# A minibinder against a bacterial C4-type zinc ribbon protein

An arginine is the landmark of this site, a long, positively charged side chain on a target helix next to a patch of leucines, an isoleucine and a phenylalanine. The target is a bacterial C4-type zinc ribbon domain-containing protein, possibly just one domain of it, and the binder is a 66-residue miniprotein. All structures and binding effects here are computed, not measured in a laboratory.

Target sequence: MKGKMNPQVTILLKLHKLEKNGNGVGKVKDFRSLEKHLDPTLLKRYQKLKERKGTAVAVLENGVCSGCQMVYPDSHEMLRYKNFIRTCEYCGRLLVVTERASKTSVA

Starting binder: PPFPDFSSMGLSRDDLDQEYHLFVLNVPVEELRDPRFLREMLRFLRRRMSPRAFRAAVRSVRRRLQ

Predicted complex (target, then binder):
Amino acid sequence: MKGKMNPQVTILLKLHKLEKNGNGVGKVKDFRSLEKHLDPTLLKRYQKLKERKGTAVAVLENGVCSGCQMVYPDSHEMLRYKNFIRTCEYCGRLLVVTERASKTSVA
Amino acid sequence: PPFPDFSSMGLSRDDLDQEYHLFVLNVPVEELRDPRFLREMLRFLRRRMSPRAFRAAVRSVRRRLQ
């Protein structure tokens, strides 16, 4: 089995970057163009999270969820599948585990 | 190849179903097109997901395979 970046992960990472940029004029169109490519189950969750929390996607950075800043003490399970989409246990955001987020660090 | 075991994460029933569905969405299409992989994955998930969630995961697989 060869690891390839899942298109759904790529879409979520792009949405994450849009969420961080914060500027308004063309952003609704950019969000919609990416959202239409999400699996219906992911889209439903993405929209609910964005409405409730303002942002829906987080990245696992050094064992820390970038959305809520909670620490994952056993981050080794989060490293089993590169480019894996998970749910943050603490904030419920769509938590993306990438190659950069898989670096082992102090919990 | 082993599939993830989310049962050790202390998740509620509904949260476990969500994590297994997310795992399905993470699988590359190339692997879903392998009949042996697909059969093993669905057998694994059927035992670990509620019937309703399992059916939803199967629908997601079907959409990805066209």

The arginine is target R45, which shares a helix with P40, T41 and L42. The site also takes in R86, T87 and L94 on strands and N6, D39, F84 and I85 in loops. The starting binder meets it mainly through E19, H21, L22, L25 and N26 on helix 1, while R63 on helix 4 rests against target P40.

## The binder's periphery

Trial 1 makes the substitution L11F, and the design ranks higher. This binder loop position has no stable contact with the target as either leucine or phenylalanine, so the contacts do not explain the gain. The ring may help organize the binder itself, though that is a guess. F11 is carried forward in the running best.

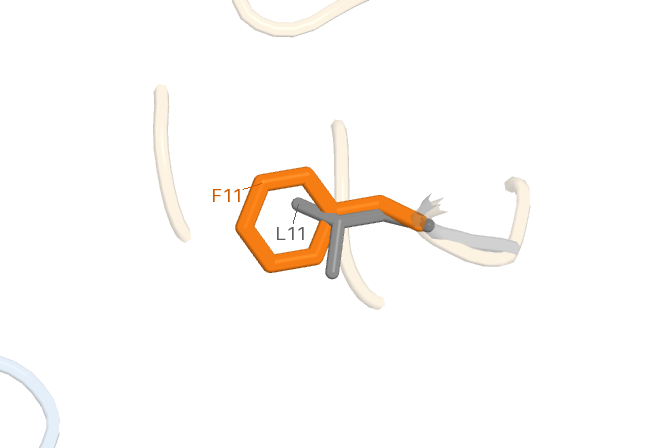
L11F, with the old binder laid onto the new pose and no target residue near enough to draw; in the close-ups, the old side chain is gray, the new one orange and target residues blue. These views use one predicted model apiece and draw its polar contacts as dashes; only those that persist from model to model count as bonds in the text.

In trial 2, F23W is predicted to weaken binding. Neither ring at this helix 1 position holds a contact with the target, but binder R63 loses its contact with target P40. The larger indole may disturb how the binder's helices sit together. F23 stays.

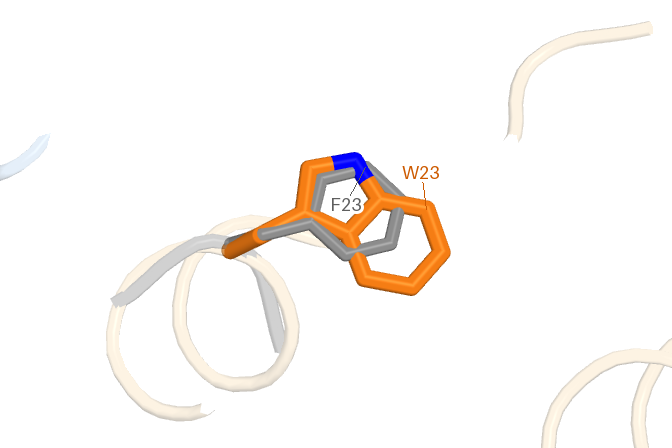
F23W, with no target residue close enough to be drawn.

## Helix 1 across the site

Trial 3 tests E19Q, which ranks far lower. Binder E19 hydrogen bonds to target T87, and with glutamine the complex can no longer be modelled reliably. Glutamine has the same reach but carries a neutral amide in place of the carboxylate, which suggests that the charge matters.

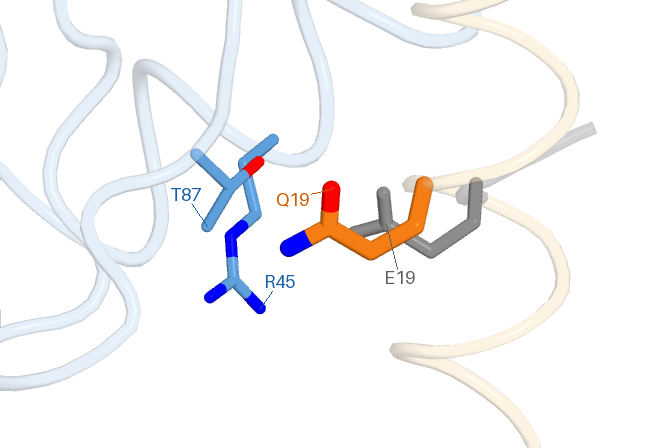
E19Q, shown with target R45 and T87.

With L22F, trial 4 is predicted to bind much worse. Binder L22 lies against target I85, whereas the phenylalanine variant has no dependable placement on the target. Both side chains are hydrophobic, so a broad, rigid ring probably fits this space less well than branched leucine.

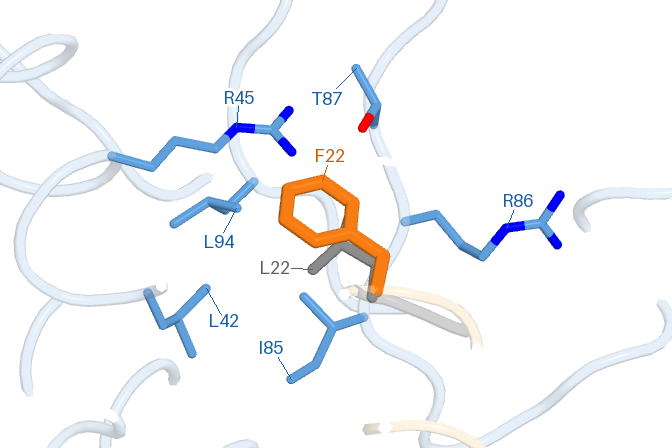
L22F, with the variant laid onto the earlier design's pose, among target L42, R45, I85, R86, T87 and L94.

N26M, in trial 5, ranks lower. Binder N26 sits against target F84 and I85 and hydrogen bonds to the I85 backbone. Methionine offers nonpolar surface but no amide to make that bond, which may be why its binding mode is uncertain.

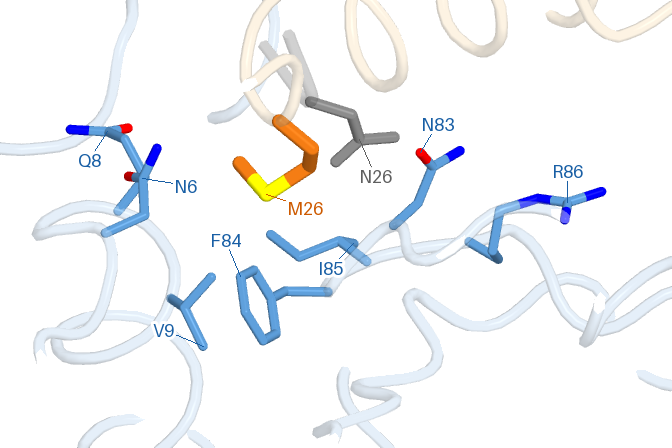
N26M, shown with target N6, Q8, V9, N83, F84, I85 and R86.

Trial 6 brings E19L and is predicted to be very damaging. Leucine has neither a charge nor any means of hydrogen bonding through its side chain to target T87, and no convincing complex emerges. Hydrophobic bulk appears to be a poor replacement for this polar contact.

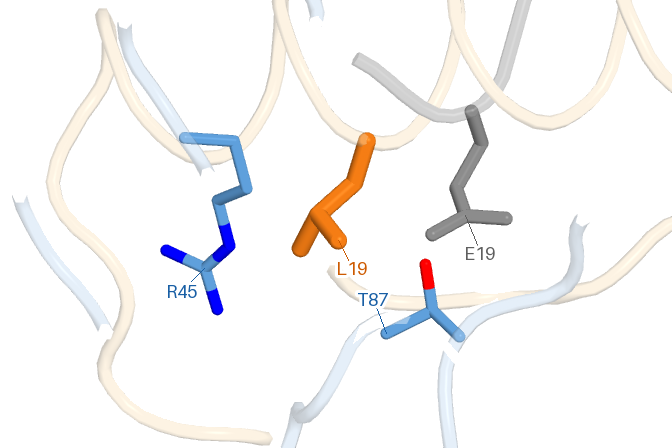
E19L beside target R45 and T87.

In trial 7, N26I ranks far lower, and the binder's position becomes unclear. Isoleucine might seem a natural neighbor for target F84 and I85, but it cannot supply asparagine's bond to the backbone. Its branching close to the main chain may also sit badly in a helix.

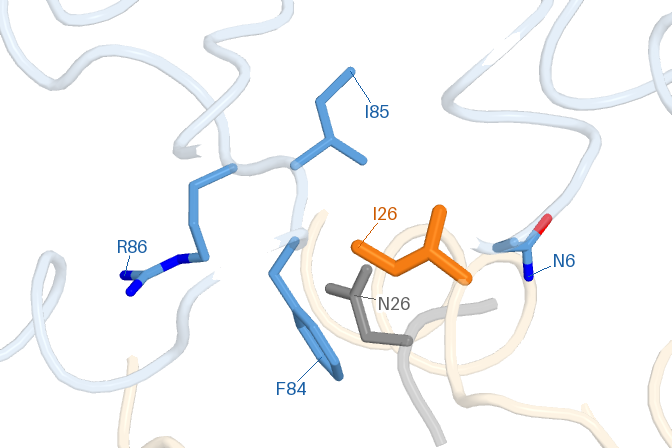
N26I, shown with target N6, F84, I85 and R86.

H21M is predicted to weaken binding in trial 8. In the running best, binder H21 hydrogen bonds to target D39 and leans on T41. Methionine cannot donate that bond, a plausible reason why the variant finds no well-defined arrangement. The running best still differs from the start only by L11F.

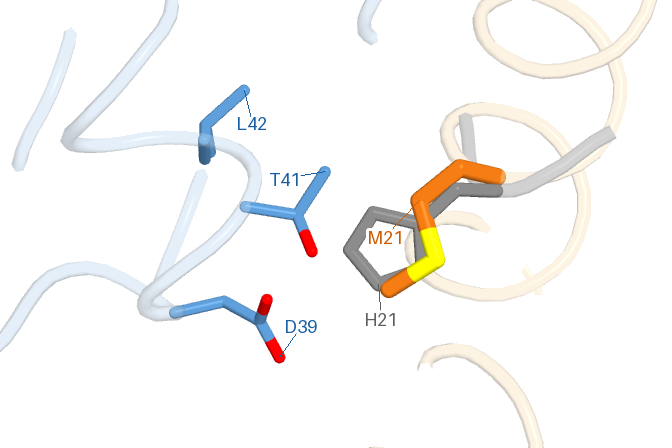
H21M, shown with target D39, T41 and L42.

## The binder loop and the target's strands

Trial 9 introduces M9R, and the design ranks far higher. Methionine at this binder loop position has no lasting target contact, while arginine just grazes target E77. A positive charge near a glutamate could be favorable, and arginine suits a solvent-exposed loop, but so faint a contact does not account for so large a gain. R9 joins F11 in the running best.

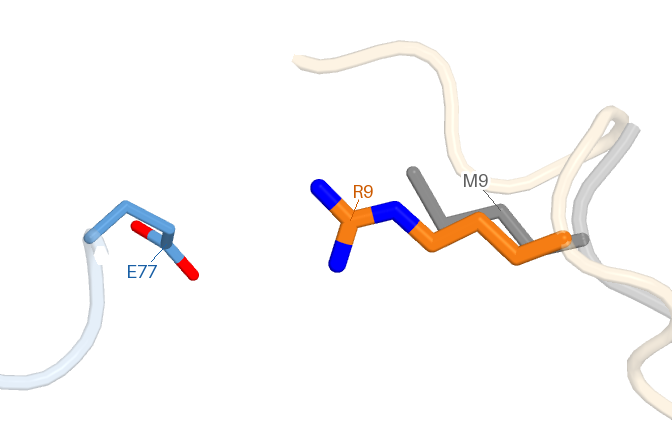
M9R, shown with target E77.

E19D, in trial 10, is predicted to bind much worse. Aspartate keeps the hydrogen bond to target T87 and adds a salt bridge to R45. Binder R9 also gains a contact with target Y81 and a backbone hydrogen bond to R86. Against that, binder L25 loses target L42, binder S60 loses its hydrogen bond to D39, and binder R63 loses P40.

A likely reading is that the shorter side chain reaches its partners only by shifting the binder away from the other side of the site. A new salt bridge has to be judged alongside what the rest of the interface gives up.

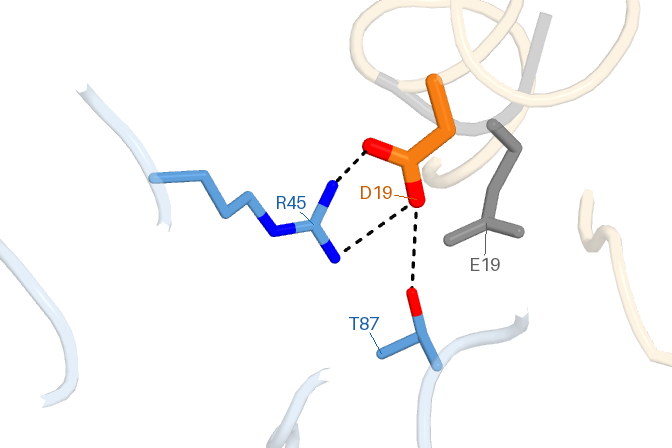
E19D with target R45 and T87.

Trial 11 tries E19S, which ranks far lower and leaves the docking unresolved. Serine can form hydrogen bonds, but it is uncharged and probably too short to reach target T87 from the same position. Taken with glutamine, leucine and aspartate, it suggests that binder position 19 needs both glutamate's length and its charge.

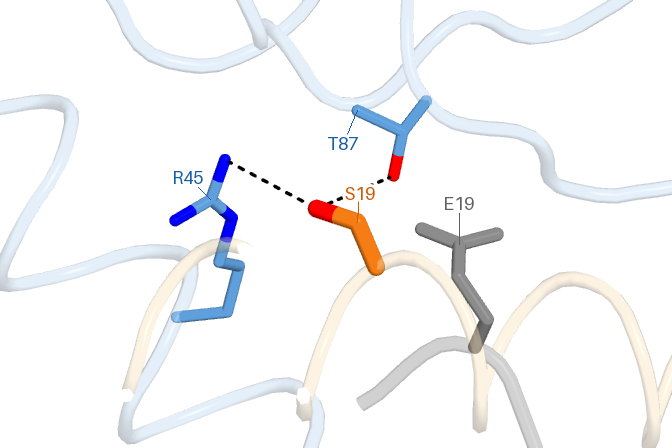
E19S near target R45 and T87.

For trial 12 the substitution is N26F, predicted to weaken binding sharply. A ring could in principle stack with target F84, but the model supports no particular pose. As with methionine and isoleucine, the amide that bonds to the I85 backbone is gone, and the added bulk may crowd the loop.

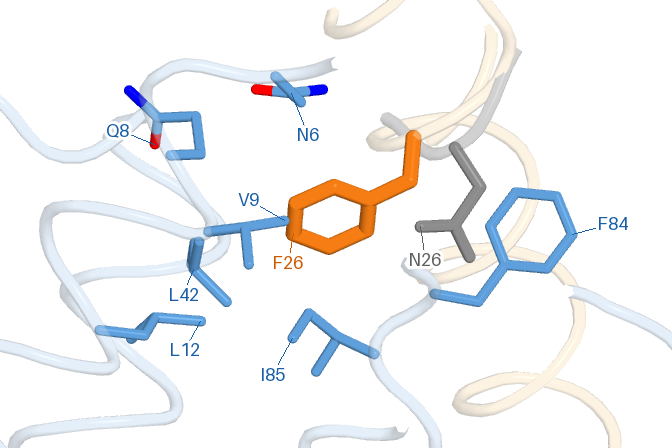
N26F among target N6, Q8, V9, L12, L42, F84 and I85.

## Around the target's helix and hydrophobic patch

A56R is predicted to be tolerated in trial 13, ranking about level with the running best. Alanine on binder helix 4 only brushes target T41, and arginine does no more. The position seems to have room for a long side chain without offering it a partner. A56 is retained.

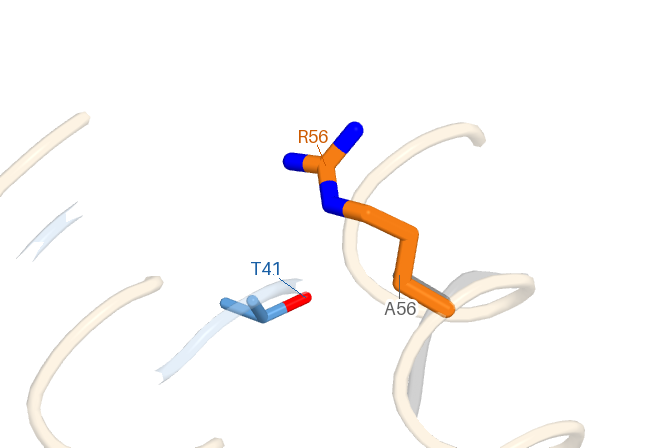
A56R next to target T41.

In trial 14, L22E ranks far lower. Binder L22 now nestles against both I85 and R86 of the target, and the glutamate variant cannot be placed with any certainty. Despite the nearby arginine, the spot probably wants nonpolar contact, and burying a carboxylate is costly. Together with L22F, this points to a need for both leucine's shape and its hydrophobicity.

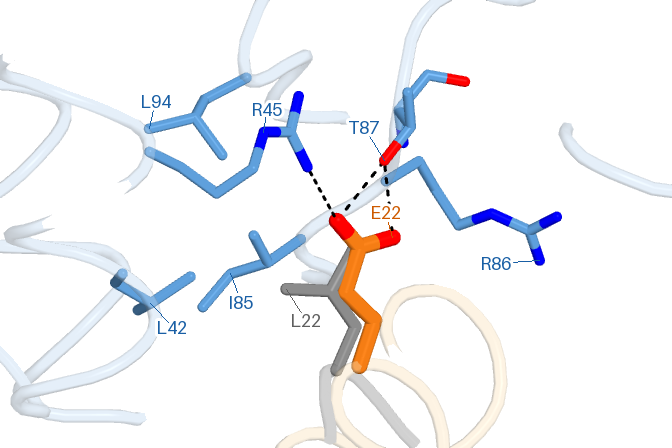
L22E, shown with target L42, R45, I85, R86, T87 and L94.

Trial 15, N26L, is predicted to be highly damaging, and the modelled complex is unreliable. Leucine is close to asparagine in size and branching, so bulk alone is an unlikely explanation. What all the replacements at binder position 26 share is the loss of the polar amide, which implicates the hydrogen bond to the backbone of target I85.

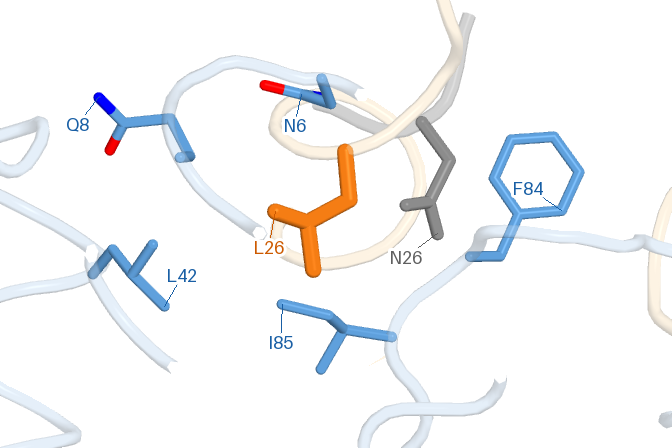
N26L, shown with target N6, Q8, L42, F84 and I85.

In trial 16, Q18F is predicted to strengthen binding. Glutamine on binder helix 1 makes only glancing contact with target R45, whereas phenylalanine settles among T41, L42, R45, T87 and L94. The ring appears to fill an underused hollow between the target's helix and strands, lined by leucines, threonine methyl groups and the arginine's hydrocarbon stem.

Nearby, binder D15 gains a salt bridge to target R45 and binder H21 presses closer to D39. Binder N26 loses its side-on contact with I85 but keeps the backbone hydrogen bond. F18 is carried forward.

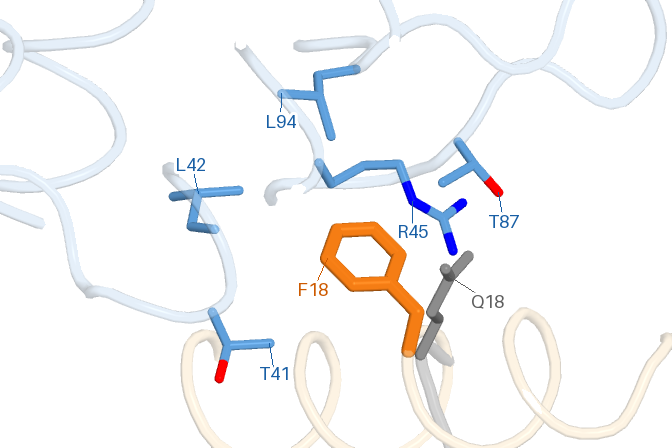
Q18F among target T41, L42, R45, T87 and L94.

## The whole interface

The best design overall is M9R+L11F+Q18F. It ranks far higher than the start, and its interface is modelled with confidence.

Final binder: PPFPDFSSRGFSRDDLDFEYHLFVLNVPVEELRDPRFLREMLRFLRRRMSPRAFRAAVRSVRRRLQ

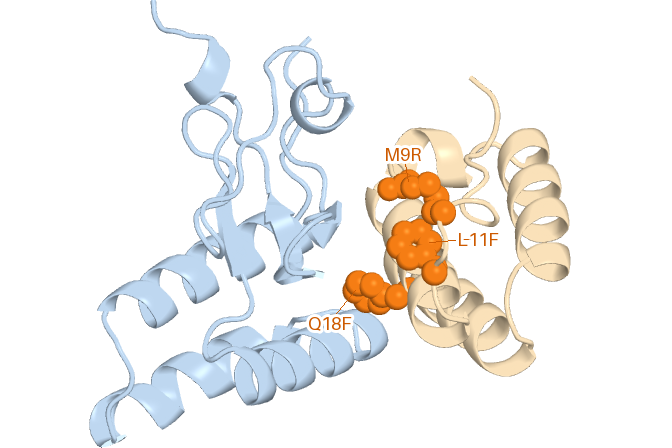
The final complex, with the target pale blue, the binder pale orange and the side chains that differ from the start as orange spheres.

The predictions favor a binder whose helix 1 combines fitted hydrophobic side chains with precisely placed polar ones. The hydrophobic positions are F18 between the target's helix and strands, L22 against target I85 and R86, and L25 against D39 and L42, with a backbone hydrogen bond to N6. The polar ones are a full-length glutamate at 19 for target T87, histidine at 21 for D39 and asparagine at 26 for the I85 backbone.

Around them, binder D15 pairs with target R45, while S60 and R63 engage D39 by a hydrogen bond and a salt bridge. These three, like L25, were never substituted, so their importance is inferred from contacts alone. In the binder loop, the predictions favor arginine at 9 and phenylalanine at 11, for reasons the contacts leave open.

They disfavor shortening or neutralizing E19, placing a ring or an acid at 22, and enlarging F23 to tryptophan. They also disfavor trading H21 or N26 for the hydrophobic side chains tried, even where the neighboring target surface looks greasy.